# Designing a minibinder against an archaeal nucleotidyl transferase domain

A phenylalanine on one of the target's helices is the landmark of this site, with nonpolar neighbors beside it and a cluster of acidic residues farther along. The target is a polymerase nucleotidyl transferase domain-containing protein from Archaea.

Target sequence: MRRRLQRAEMAKKWREWVPRLVEAAREVLGDDVEVYVFGSAAEGRLTAASDVDVLVVVESPPQDFFELERIKEEVETRAGLPRRHPFEIHLVGRGEAEFYLRGLRVTAVRVA

Starting binder: PPDLSPEAQERVNAMIRPLAYIFRKLGKHTPEGRRKAEEYRETAREMGATPDEQEALRMAYRRLLQ

Computed backbone of the complex, before any changes:
Amino acid sequence: MRRRLQRAEMAKKWREWVPRLVEAAREVLGDDVEVYVFGSAAEGRLTAASDVDVLVVVESPPQDFFELERIKEEVETRAGLPRRHPFEIHLVGRGEAEFYLRGLRVTAVRVA
Amino acid sequence: PPDLSPEAQERVNAMIRPLAYIFRKLGKHTPEGRRKAEEYRETAREMGATPDEQEALRMAYRRLLQ
Repeated sequence: MRRRLQRAEMAKKWREWVPRLVEAAREVLGDDVEVYVFGSAAEGRLTAASDVDVLVVVESPPQDFFELERIKEEVETRAGLPRRHPFEIHLVGRGEAEFYLRGLRVTAVRVA
Repeated sequence: PPDLSPEAQERVNAMIRPLAYIFRKLGKHTPEGRRKAEEYRETAREMGATPDEQEALRMAYRRLLQ
């Protein structure tokens, strides 16, 4: 119960955590990254089980699944996120970002 | 499957990830998940996907449903 409440509180307060994610993403991926929060968090309709979807946009993301996962984990670690956290990082290139931002027809907030 | 240029294949790969996201969030066997996935495929067409890219996306959609 306590861990689910902590995760839910982090999600509710995602705007307080996101600057750490942005700084970590820049350290790992470079200063020219773009970062967005999208979906239920950006739309103000989080539930206790919701993830906070974070889109991290770079010029040339790795194509390899394992490299993508390694980078996500490094960003999470550098941001100081606990193992059980609500943030779901989507690392994408600029063209792919358009399908998320325009194609899904979801609210997105640019946070970097 | 369509014979795509490397650039077209890259666009198709880029289109597939939001489709997989929809199914993970809404369920691939729910009316809501199916409706959103259909809407997304129509939006991808409006964003300029060629008929061959649309067919490749349709095939990827069917594979994700399996």

None of these binders has been made or assayed, so all structures and binding effects are predictions.

That landmark, target Phe99, meets both the first and second helices of the binder. Each mutant is compared with its parent, the best design up to that point.

## 1. K25H

K25H is predicted to be deleterious. Lys25, on binder helix 1, forms salt bridges with target Asp51, Asp53 and Glu88. Histidine only grazes Asp53 and Glu88, probably because it is shorter and mostly uncharged. The binder's Thr43 and Glu46 also lose their polar links to target Arg105.

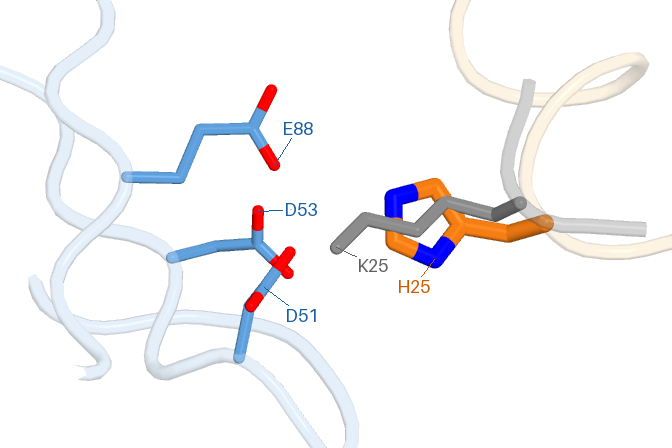
K25H, with the old side chain in gray, the new one in orange, and target Asp51, Asp53 and Glu88 in blue. Dashes in these pictures mark polar contacts in a single prediction; some don't hold up in repeat predictions, and the text doesn't count them.

## 2. Y21G

The calculation strongly disfavors Y21G. Tyr21, on binder helix 1, lies against target Phe38, Asp53, His90 and Leu104 and hydrogen-bonds to Asp53. Glycine keeps none of this, and its flexibility may also weaken the helix.

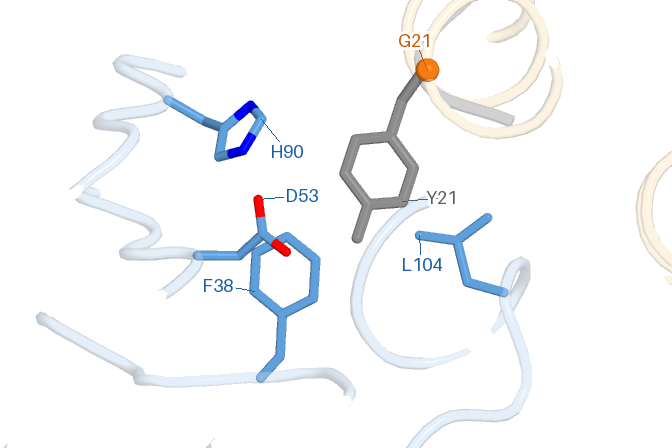
Y21G beside target Phe38, Asp53, His90 and Leu104.

## 3. A14S, Y40L, A44L

Together, A14S, Y40L and A44L are disfavored. On binder helix 1, Ser14 keeps target Glu96 but loses Phe99. On helix 2, Leu44 also loses Phe99, while Leu40 retains Phe99 and Gly103 and adds Leu104. The polar links to target Arg105 disappear too. Poorer packing around Phe99 is a plausible cause, though no single substitution can be blamed.

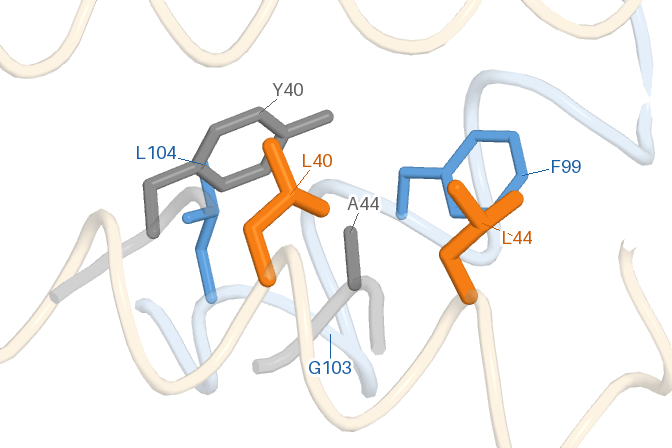
Y40L and A44L with target Phe99, Gly103 and Leu104.

## 4. Y21I

Y21I is predicted to be deleterious. Isoleucine touches target His90 and Tyr100 but gives up Phe38, Leu104 and the hydrogen bond to Asp53. A branched aliphatic group seems to replace only part of what the phenol ring supplies.

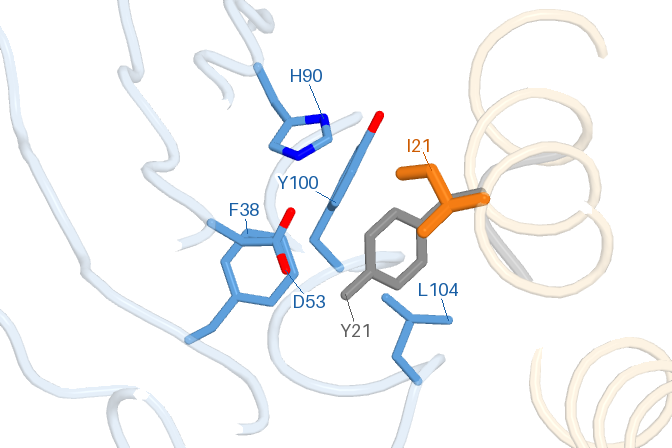
Y21I among target Phe38, Asp53, His90, Tyr100 and Leu104.

## 5. P18R, T43N, A44V

The combination of P18R, T43N and A44V is heavily disfavored. In the parent, Pro18 on helix 1 sits against target Phe99, Tyr100 and Leu104, while Thr43 meets Gly103 and Arg105, and Ala44 meets Phe99. The mutant cannot be placed reliably, so its contacts are unknown. Forcing a charged arginine into a nonpolar patch is one possible cause.

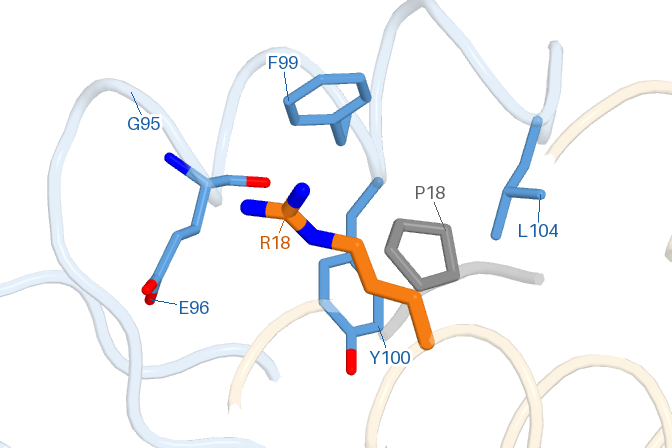
P18R near target Glu96, Phe99, Tyr100 and Leu104.

## 6. P18V

P18V is predicted to be beneficial, and this mutant becomes the parent. Valine contacts target Phe99, Tyr100 and Leu104 just as proline does, so these partners alone do not explain the gain. Valine may fit more snugly, or steady the helix by restoring the backbone NH that proline lacks.

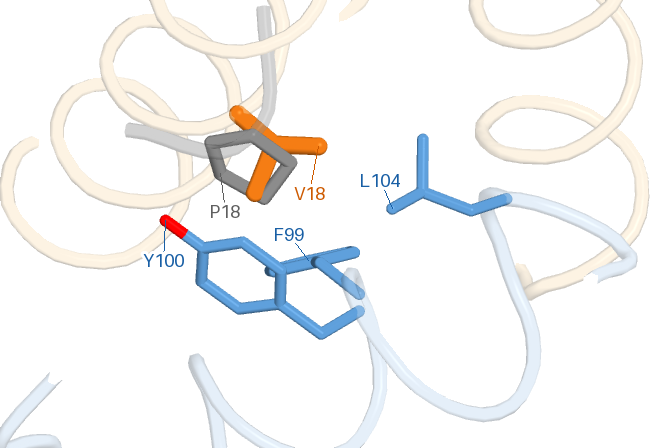
P18V against target Phe99, Tyr100 and Leu104.

## 7. K36N, E39D, E46L

K36N, E39D and E46L, all on binder helix 2, are strongly disfavored as a set. The parent's Lys36 hydrogen-bonds to the backbone of target Leu104, and its Glu39 and Glu46 pair with target Arg105. None of the replacements holds a lasting contact. Asparagine and aspartate may be too short, and leucine cannot form a salt bridge.

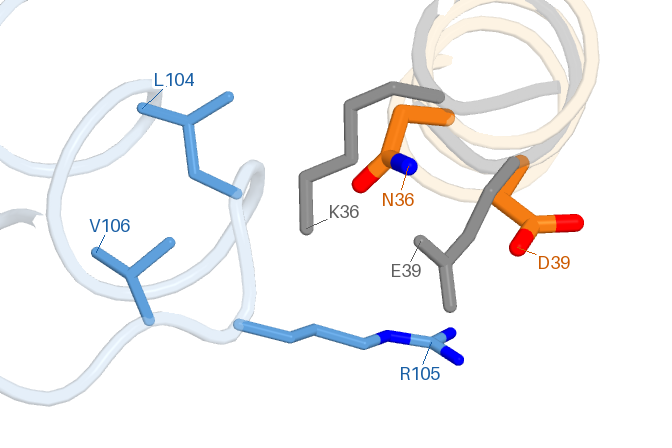
K36N and E39D with target Leu104, Arg105 and Val106.

## 8. K25A

The prediction for K25A is severely deleterious. The salt bridges to target Asp51, Asp53 and Glu88 vanish. Binder Tyr21 also loses its hydrogen bond to Asp53 and its packing with His90 and Tyr100, suggesting that the lysine helps seat the tyrosine a helical turn away.

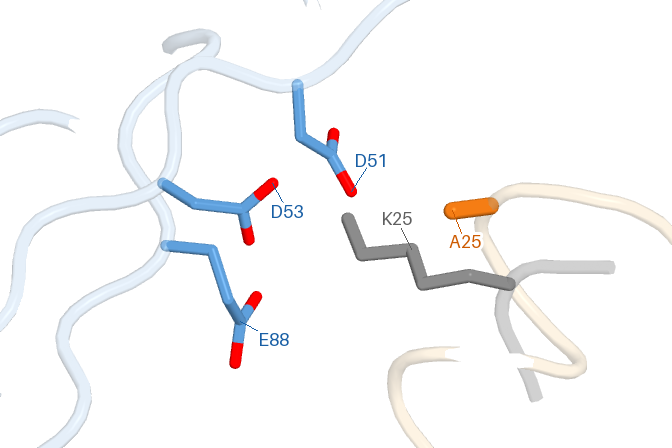
K25A facing target Asp51, Asp53 and Glu88.

## 9. K25R, E39Q, T43I

The calculation disfavors K25R with E39Q and T43I. Binder Arg25 keeps the charge but bridges only to target Asp53. Gln39 loses target Arg105, and Ile43 rests against that arginine without threonine's hydrogen bond. Lysine's compact ammonium group may suit the acidic cluster better, but the effects cannot be separated.

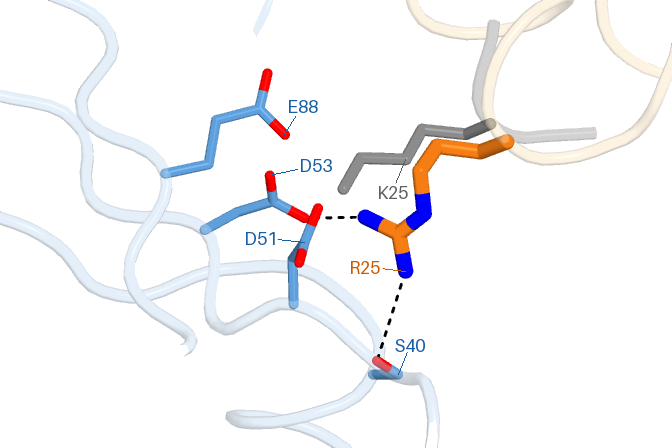
K25R with target Ser40, Asp51, Asp53 and Glu88.

## 10. M15I, Y21K, R24Y

M15I, Y21K and R24Y are jointly predicted to be highly deleterious. No dependable binding mode emerges. These helix 1 substitutions replace the methionine on target Phe99, the ring on target Phe38 and His90, and the arginine paired with target Glu88. Losing Tyr21 probably contributes, given the single substitutions there.

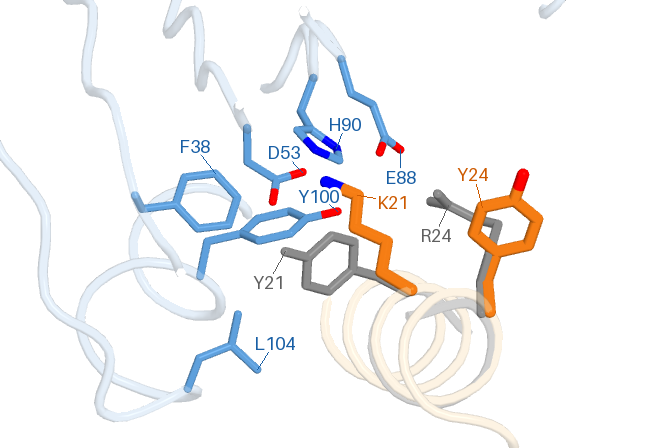
Y21K and R24Y laid onto the parent's pose, with target Phe38, Asp53, Glu88 and His90.

## 11. Y21L

Y21L is disfavored by the calculation. Leucine retains target Phe38 and His90 but loses Asp53, Tyr100 and Leu104. Elsewhere, binder Arg11 gains contact with target Phe99 as Ala14 loses it. Hydrophobic bulk apparently cannot stand in for tyrosine's reach and hydroxyl.

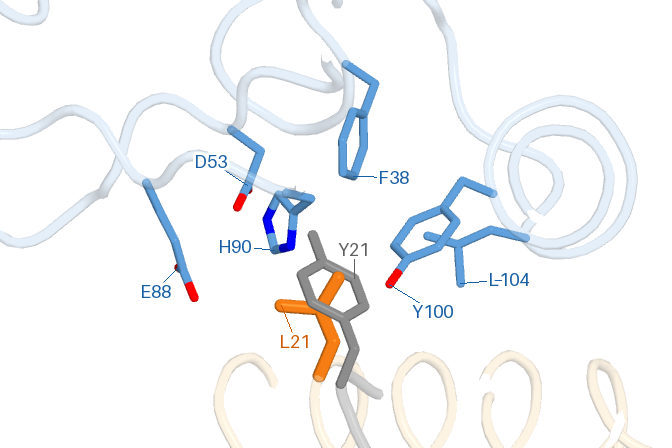
Y21L among target Phe38, Asp53, His90, Tyr100 and Leu104.

## 12. T43D

T43D is predicted to be strongly deleterious. Aspartate trades threonine's hydrogen bond to target Arg105 for a salt bridge, but stops packing against Gly103. Binder Ala14 and Tyr21 also lose target Phe99 and Tyr100, respectively. A carboxylate may be costly to desolvate so near the target backbone, outweighing the new ion pair.

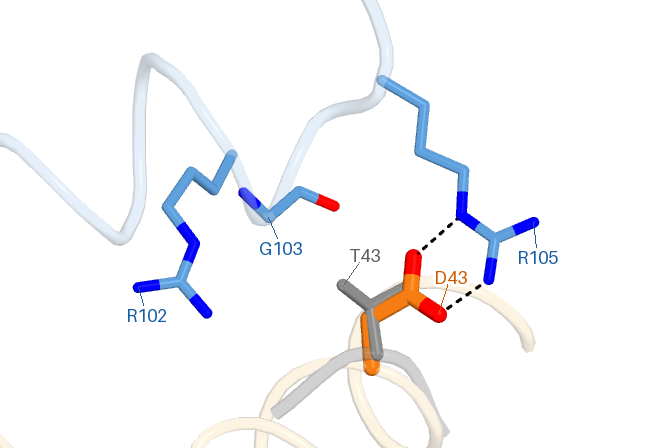
T43D beside target Arg102, Gly103 and Arg105.

## 13. Y21T

The calculation heavily disfavors Y21T, and the binder's position becomes uncertain. Threonine has a hydroxyl, but is presumably too short to reach target Asp53 while covering Phe38 and His90 as tyrosine does.

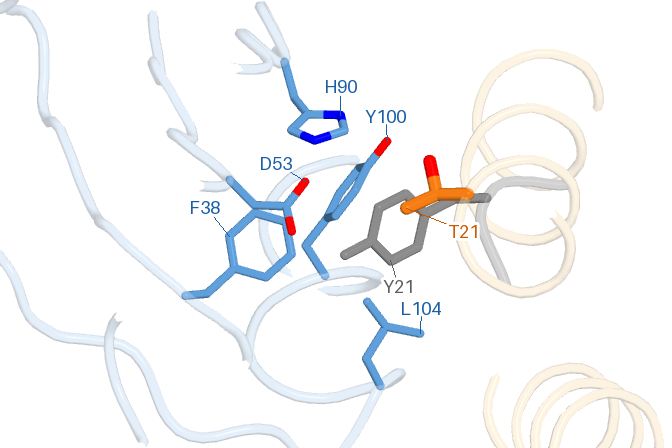
Y21T with target Phe38, Asp53, His90, Tyr100 and Leu104.

## 14. Y21T, I22M, R24Y

Combining Y21T with I22M and R24Y is also strongly disfavored, with no trustworthy model of the complex. In the parent, Ile22 touches target Leu104 and Arg24 pairs with target Glu88. Y21T alone already carries a large penalty, so this says little about its companions except that they do not rescue it.

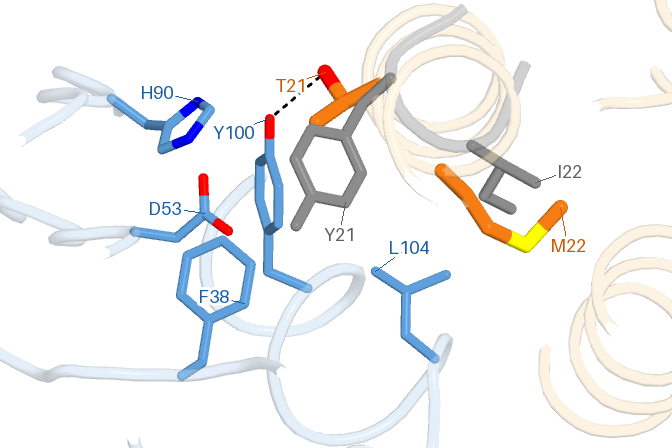
Y21T and I22M near target Phe38, Asp53, His90 and Leu104.

## 15. D3N, V18K, T43N

D3N, V18K and T43N together are predicted to be severely deleterious. The mutant has no reliable placement. Binder Asp3 lies in a loop without stable target contact, so suspicion falls on the other substitutions. Lysine would bring charge against target Phe99, Tyr100 and Leu104, like arginine in mutant 5, but both mutants also carry T43N.

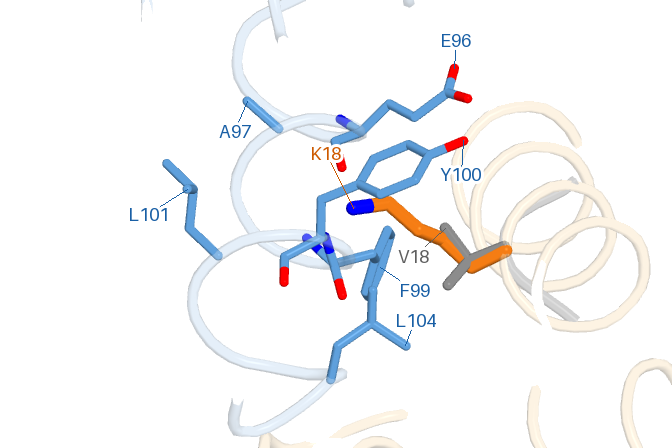
V18K laid onto the parent's pose, with target Glu96, Phe99, Tyr100 and Leu104.

## 16. V18P, Y40F, T43D

The set V18P, Y40F and T43D is heavily disfavored. Binder Pro18 keeps valine's partners, Phe40 adds target Leu104, and Asp43 touches Gly103 while pairing with Arg105. Binder Tyr21 loses target Tyr100. These contacts hardly explain so large a drop, but proline and aspartate each fare worse in single comparisons, so Y40F need not be responsible.

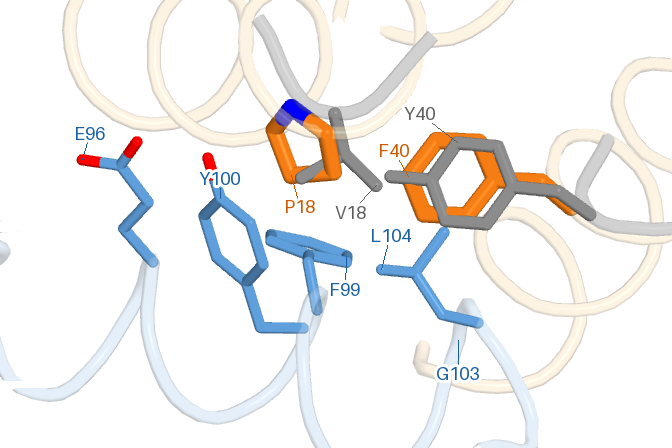
V18P and Y40F with target Phe99, Tyr100, Gly103 and Leu104.

## 17. K28R, R41M, T43A

K28R, R41M and T43A together are favored by the calculation and carried forward. Binder positions 28, in a loop, and 41, on helix 2, have no persistent target contact before or after. Ala43 stays against target Gly103 but gives up the hydrogen bond to Arg105. The contacts do not explain the gain. Alanine's small size and helix preference may help, but its effect is not isolated.

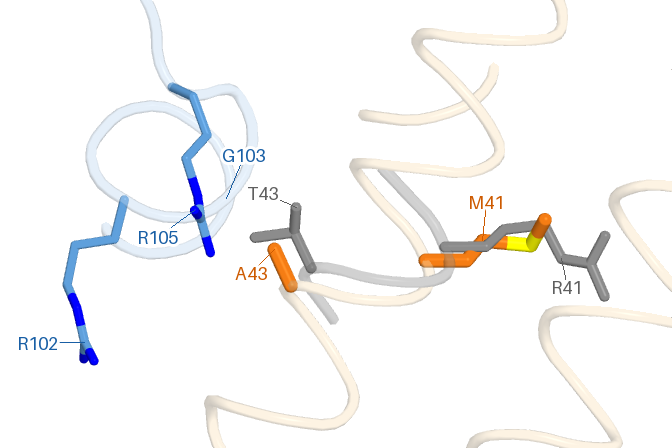
T43A and R41M with target Arg102, Gly103 and Arg105.

## What this target wants

The best design carries P18V, K28R, R41M and T43A, and is strongly favored over the start by the calculation.

Final binder: PPDLSPEAQERVNAMIRVLAYIFRKLGRHTPEGRRKAEEYMEAAREMGATPDEQEALRMAYRRLLQ

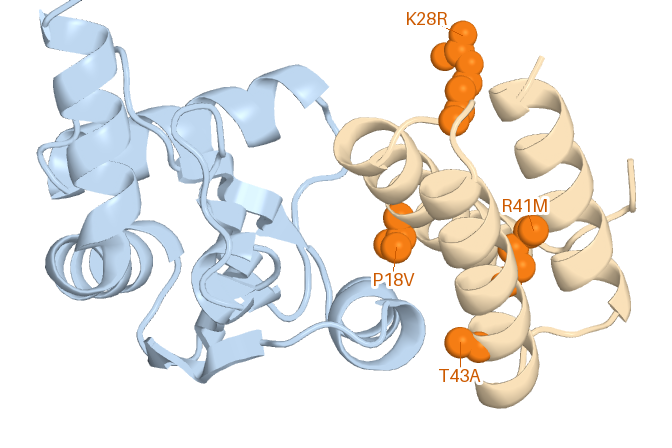
The final complex, with the target in pale blue, the binder in pale orange, and side chains that differ from the start as orange spheres.

On binder helix 1, the predictions favor tyrosine at 21, spanning target Phe38, His90, Tyr100 and Leu104 while hydrogen-bonding to Asp53. Leucine and isoleucine do worse there, and glycine and threonine much worse. They also favor lysine at 25 for target Asp51, Asp53 and Glu88, and nonpolar valine at 18. Binder Arg17 and Arg24 add salt bridges to target Glu96 and Glu88, though neither is tested alone.

Around target Phe99, the favored design keeps small alanines at 14 and 44 alongside the larger Met15, Tyr40 and Met47. Position 43 appears to suit a small, uncharged side chain against target Gly103. Binder Lys36 and Glu46 reach the target's Leu104 backbone and Arg105, respectively.

The predictions argue against replacing Tyr21 or Lys25, or placing aspartate at 43. More tentatively, since the evidence comes from combined substitutions, they discourage positive charge at 18, extra bulk at 44, and removing the long charged side chains that link helix 2 to the target.